The target is valyl-tRNA synthetase, with the sequence: MSYQAYLDAVEQKTGLTPRQLIARAAEQGLGPDSKAGAIVTWLKDEHGLGHGHAMAMAQVIRKGERISDKHVGSDGSHRDASDTLWLDGAATNPVWR

The starting minibinder is: SLRLSRSEAIGIILRFLEEDAPDLAEEFERLVRRGDPEARAAEREFAEVFILYAERHPRYRRYIEAFRRIFFEQ

Here is the predicted structure of the unmutated complex.
């Protein structure tokens, strides 16, 4: 199962898109500077996610849609659609159509 | 093609977690120390998330097949 499929499952389980979950997390003070465990706990307790899905979504909350940034060579890696996660709902994903 | 032991794979997960999520690294270490069936099931969840990450990071991609064998095959 790919990372994108994991996020689509998160949406199916919670009724919220990953971007909506990012916004909800920010309302609780959870974001890129938060400890991963705090975000995981919040996702499990408030949104009913399993541990694996919560860990995957927490990484998105902390890192955004480009979690595959390379650290070898250049910080300004070339943008590639395959390296960017879709956060706005499975139904609107242009790759999925 | 990589011949990894389970303990080597656990070390790779720990190093990955310590760089980005040290509180999850502490949780994972506690699970490894327990070693019971419930802890082993939780270890597989960490391995699954590592595989998702590795698919998007060339540095770790070489470990994916071995991790699937170690944590998800009989």
């Amino acid at each position: 199962m790919s990372y994108q499929a994991y996020l689509d499952a998160v949406e199916q389980k919670t009724g919220l898109t990953p971007r909506q979950l990012i916004a909800r997390a920010a309302e609780q003070g959870l974001g890129p500077d938060s400890k991963a465990g705090a975000i995981v706990t919040w996702l499990k307790d408030e949104h009913g996610l399993g541990h694996g899905h919560a860990m995957a979504m927490a990484q998105v909350i902390r890192k955004g849609e480009r979690i595959s940034d390379k650290h070898v060579g250049s910080d300004g890696s070339h943008r590639d659609a395959s390296d960017t996660l879709w956060l706005d709902g499975a139904a609107t994903n242009p790759v999925w159509r | 093609s990589l011949r990894l032991s389970r303990s080597e794979a656990i070390g790779i997960i720990l190093r990955f977690l310590e760089e980005d999520a040290p509180d999850l690294a502490e949780e994972f270490e506690r699970l490894v120390r327990r070693g019971d069936p419930e802890a082993r099931a939780a270890e597989r969840e960490f391995a699954e998330v590592f595989i998702l990450y590795a698919e998007r990071h060339p540095r770790y991609r070489r470990y994916i097949e071995a991790f699937r064998r170690i944590f998800f095959e009989q």

All structures and binding effects here come from computation, not measurement.

The first mutant carries L24→N, L52→Q, R56→S and H57→Y, and is predicted to bind far less strongly than the reference, meaning the best design so far, initially the starting one. In the reference, L24 rests on target A36 and M55, L52 on target S2, Y3 and Y6, and R56 and H57 hydrogen-bond to the target's backbone. No reliable pose emerges, perhaps partly because polar amides replace two hydrophobic anchors.

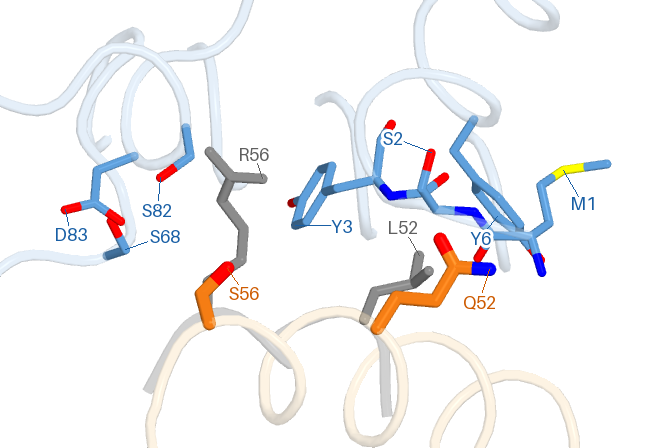
R56→S and L52→Q are overlaid on the reference pose, with old side chains gray, new ones orange and target residues, including Y3 and D83, blue. Only one of the repeated predictions is pictured each time, with dashes for its possible hydrogen bonds; the text goes by what most predictions agree on, which may be fewer bonds.

With D20→Q, D23→E, R56→D and R59→E, predicted binding deteriorates sharply. The mutant cannot be placed with confidence. Removing the charge that pairs D20 with target K63 may hurt, as may putting an acid near target D83.

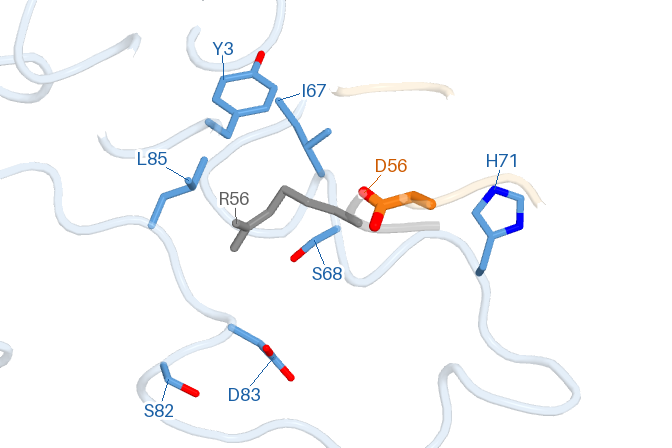
R56→D is shown with target I67, S82 and D83.

Given A21→D and L52→E, the mutant is expected to fall far short of the reference. A21 only grazes target A36 and R62, whereas L52 lies against the target's tyrosines. The new pose is uncertain, but burying a carboxylate there is plausibly costly.

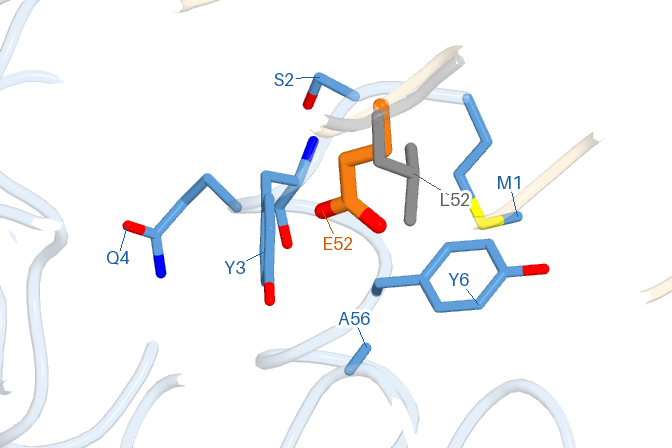
L52→E is overlaid on the reference pose near target Y3 and Y6.

Computationally, the binder carrying D20→N, D23→L, E45→K and R59→H compares very unfavorably with the reference. It gives up the acids that engage target K63 and the backbone of target G37 and G52. Without a dependable pose, their roles remain unclear.

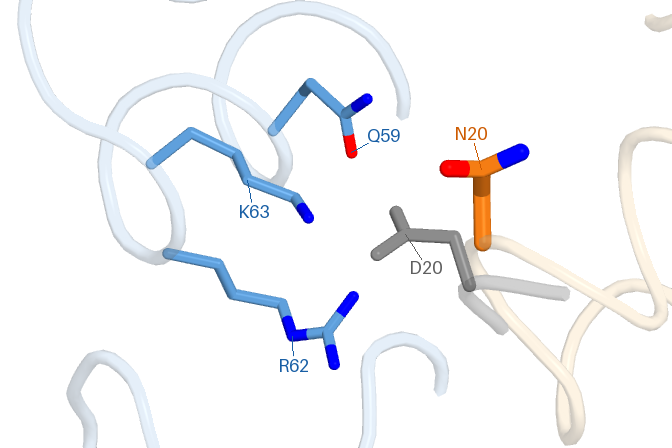
D20→N is overlaid on the reference pose near target R62 and K63.

The mutant with E45→D and L52→F seems, in the prediction, to bind much more weakly. No clear pose results. Aspartate may be too short to reach the backbone of target G52, or phenylalanine too bulky for leucine's place.

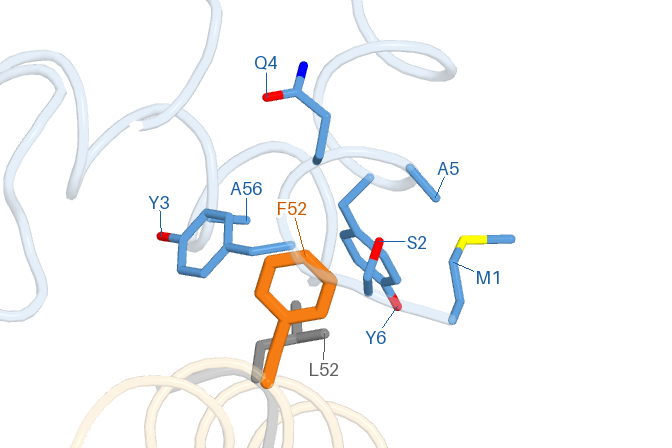
L52→F is overlaid on the reference pose near target Y3 and Y6.

For E27→V with R56→T, modelled binding drops steeply. E27 hydrogen-bonds to target H51, which valine's side chain cannot do, and threonine lacks arginine's reach toward target S82 and D83. Either could matter, though the mutant's placement is unresolved.

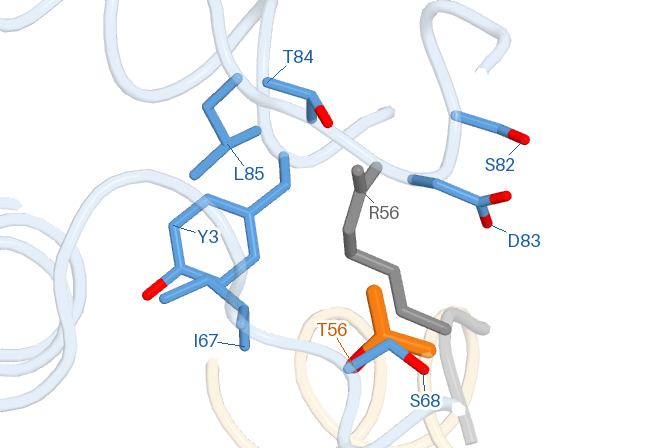
R56→T is shown with target S82 and D83.

Given D20→W and H57→Q, the mutant is expected to surpass the reference, and it takes over that role. W20 trades the salt bridge with target K63 for packing against target M55 and Q59, keeping its backbone hydrogen bond to target R62. Q57 preserves the bond to the backbone of target I67, while binder R56 leaves target Y3. Neither mutation can be credited alone.

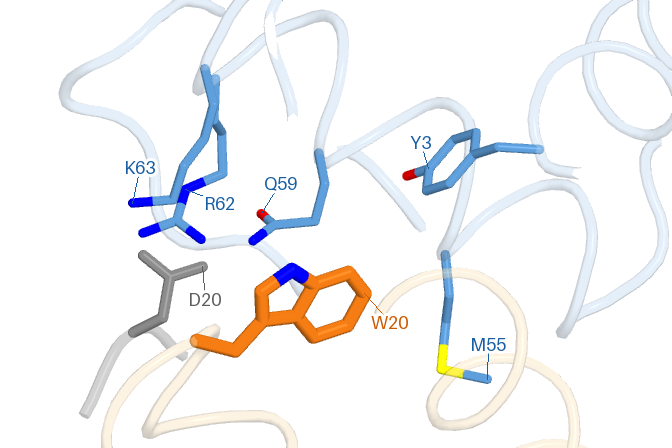
D20→W is shown with target M55, Q59 and R62.

Computationally, R56→H binds favorably compared with this reference and is carried forward. Arginine hydrogen-bonds to the backbone of target S82 and D83. Histidine stays against target I67, bonds to D83 and uses its own backbone to bond to target S68. A compact hydrogen-bond donor may fit here with less loss of flexibility.

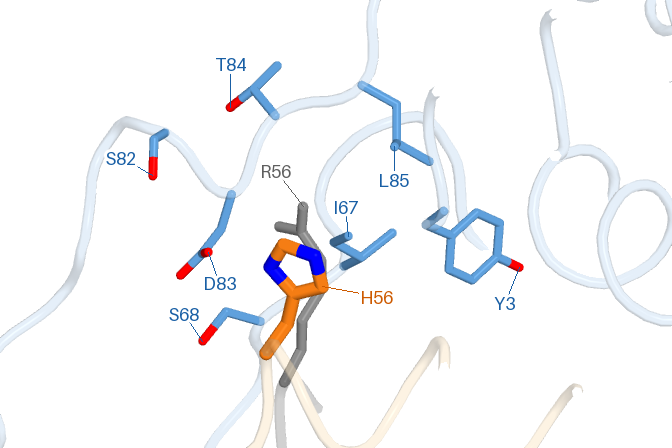
R56→H is shown with target I67, S68 and D83.

The mutant with W20→D, A42→V, L52→I and Y53→L is predicted to bind more strongly, and becomes the reference. D20 forms salt bridges with target K63 and K70, where tryptophan now only packs against K63 and bonds through its backbone to target R62. V42 gains contact with target H51, I52 keeps leucine's partners, and L53 reaches beyond target Y3 to Q59 and I67. Both charge pairing and broader packing may contribute.

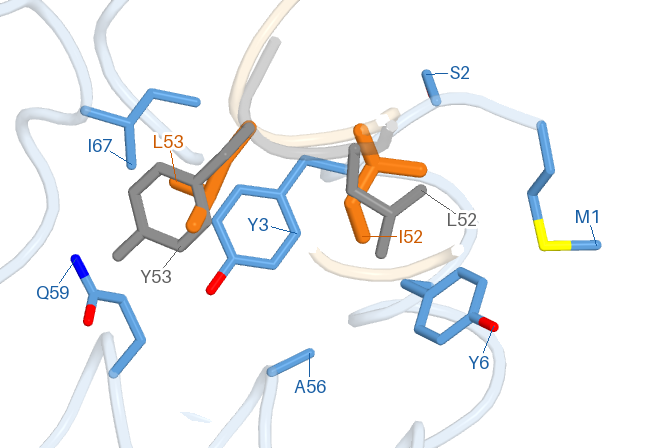
L52→I and Y53→L are shown with target Y3, Y6, Q59 and I67.

With D20→Y and D23→L, predicted binding worsens greatly. No trustworthy pose remains. Tyrosine cannot form the salt bridges to the target's lysines, and leucine cannot replace the hydrogen bond to target G37.

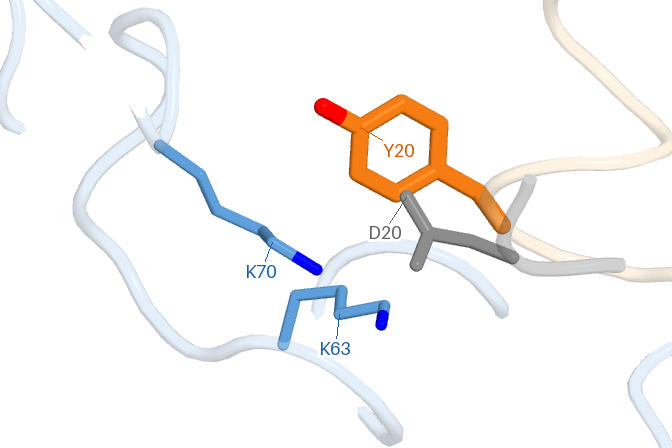
D20→Y is overlaid on the reference pose near target K63 and K70.

Given A21→W, D23→H, E45→H and V49→T, binding is expected to fall well below that of the reference. The pose shifts: W21 settles against target A36, V40, M55 and A58, and T49 keeps valine's partners, but neither histidine holds a steady contact. The added packing apparently cannot offset losses that include the bonds to target G37 and G52.

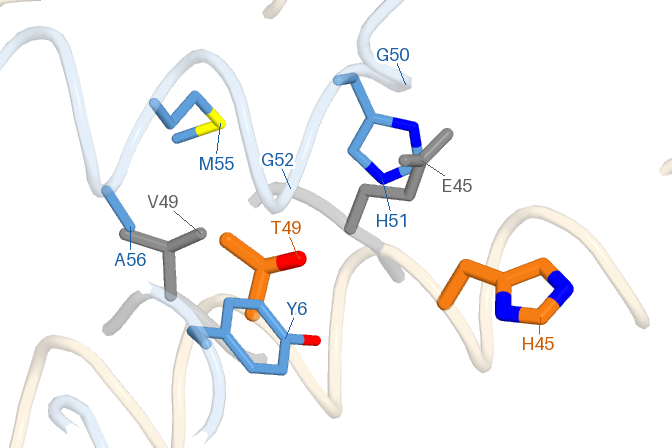
V49→T and E45→H are shown with target H51, G52 and M55.

In the computation, F46→M with Q57→N compares very poorly with the reference. M46 still touches target H51 and M55, but N57 loses glutamine's bond to target I67 and its packing on S68 and D69. The shorter amide probably cannot reach, although losing the aromatic ring may also count.

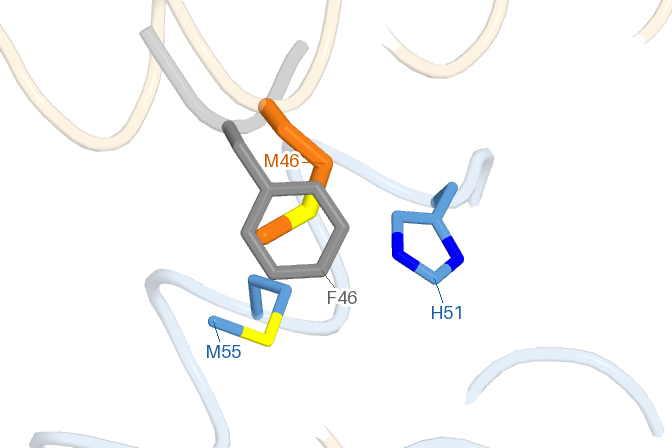
F46→M is shown with target H51 and M55.

The mutant with F46→L and Q57→K appears, as modelled, to bind far less strongly. Its pose is undetermined. This second failure at the same pair suggests that phenylalanine, glutamine or both are hard to replace.

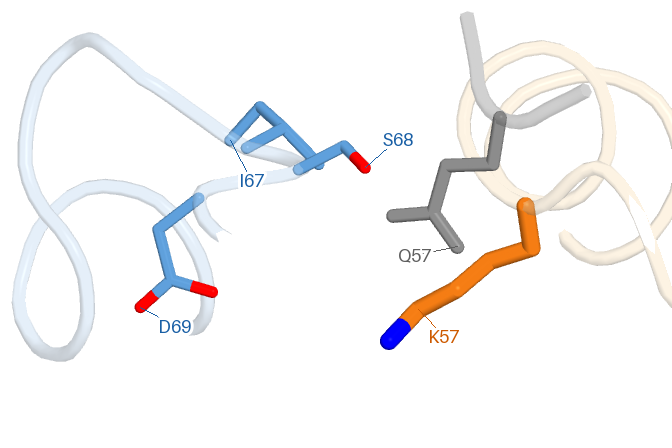
Q57→K is shown with target I67, S68 and D69.

With E19→K, predicted binding is about unchanged, and the reference keeps E19. Neither side chain steadily touches the target, which probably explains why the charge reversal is tolerated.

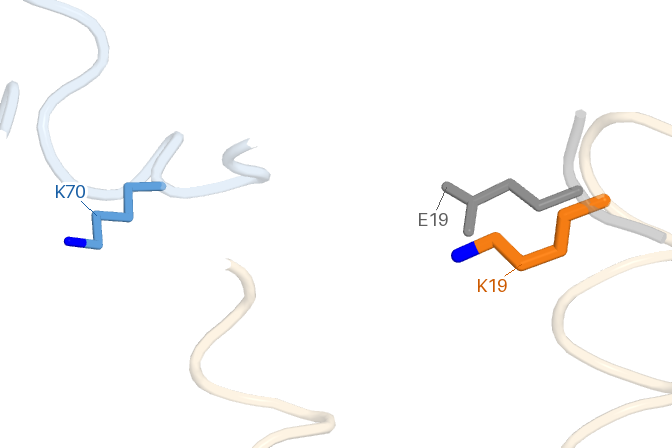
E19→K is shown with target K70.

Given D20→N, E27→D, E48→R and I52→Q, the mutant is expected to trail the reference by a wide margin. N20 loses the salt bridges, D27 no longer reaches target H51, and R48 touches target Y6 without hydrogen-bonding to it. Q52 adds a bond to the backbone of target M1, apparently too little to compensate.

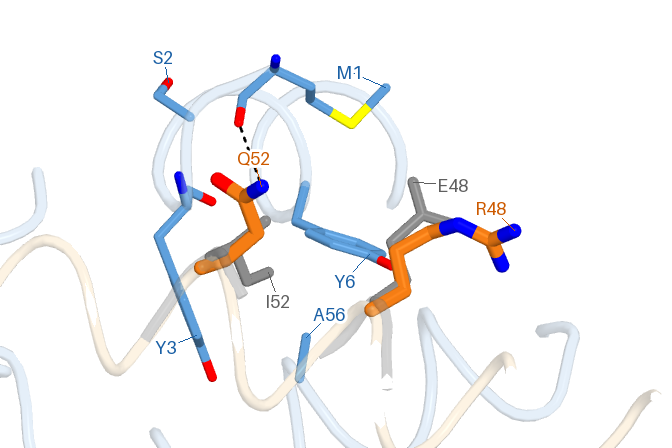
I52→Q and E48→R are shown with target M1, Y3 and Y6.

Computationally, E27→K binds unfavorably compared with the reference. Lysine rests against target H51 without glutamate's hydrogen bond and brings a positive charge close to target K44. Repulsion likely adds to the cost of the lost bond.

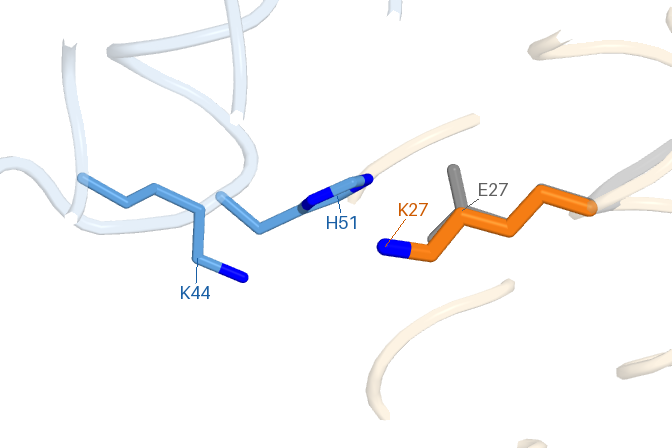
E27→K is shown with target K44 and H51.

The mutant with D20→Q, V49→D, H56→D and Q57→F is predicted to bind much less strongly. It has no convincing pose. Plausible causes include a charge where V49 meets target G52 and M55, and another beside target D83.

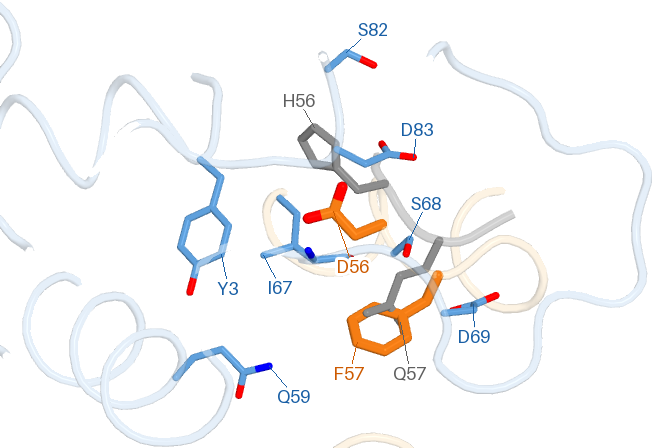
H56→D and Q57→F are overlaid on the reference pose near target I67 and D83.

With H56→D alone, modelled binding deteriorates severely. Aspartate merely brushes target I67 and loses histidine's bonds to target S82 and D83, while binder E27 and Q57 also lose their hydrogen bonds. Repulsion from D83 is a reasonable inference, consistent with the other mutants carrying D56.

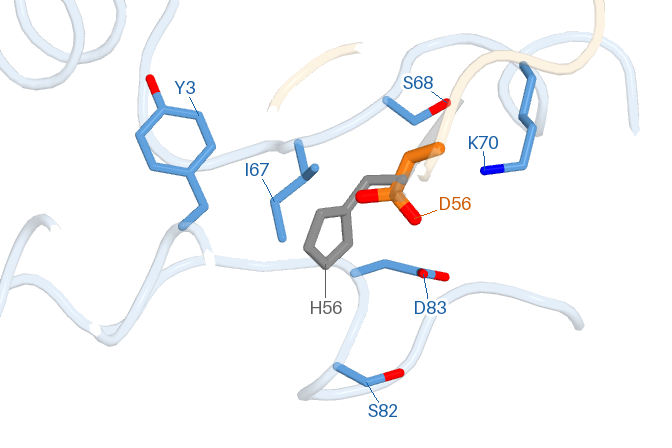
H56→D is shown with target I67, S82 and D83.

The best design carries A42→V, L52→I, Y53→L, R56→H and H57→Q. It has a confidently modelled interface and is predicted to bind far better than the start: SLRLSRSEAIGIILRFLEEDAPDLAEEFERLVRRGDPEARAVEREFAEVFIILAEHQPRYRRYIEAFRRIFFEQ

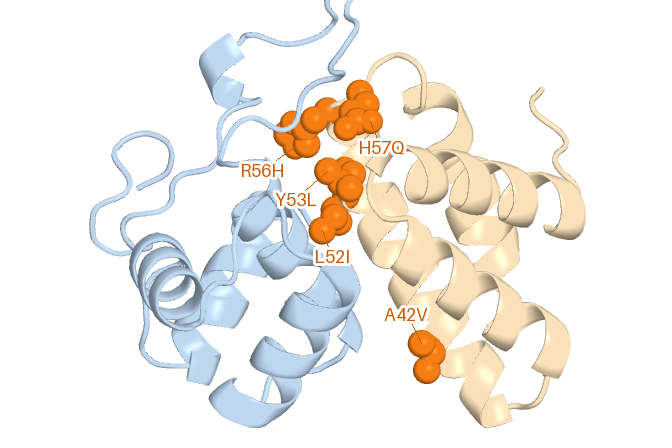
The final complex shows the target in pale blue and the binder in pale orange, with side chains that differ from the start as orange spheres.

The predictions favor a hydrophobic binder face, with L24, V42, F46 and V49 covering the patch around target H51 and M55, and aliphatic I52 and L53 against the region around target Y3. Around this face they favor acids: D20 for target K63 and K70, D23 and E45 for the target's backbone, E27 for target H51 and E48 for target Y6. Tryptophan at binder position 20 also appears in an improved mutant. Near target I67 and D83, they favor the hydrogen-bonding side chains H56 and Q57.

The clearest things to avoid, each isolated by a single mutation, are aspartate at binder position 56 and lysine at 27. Combined mutants also argue, less directly, against making the hydrophobic face polar, or shortening or removing the side chains that hydrogen-bond around it.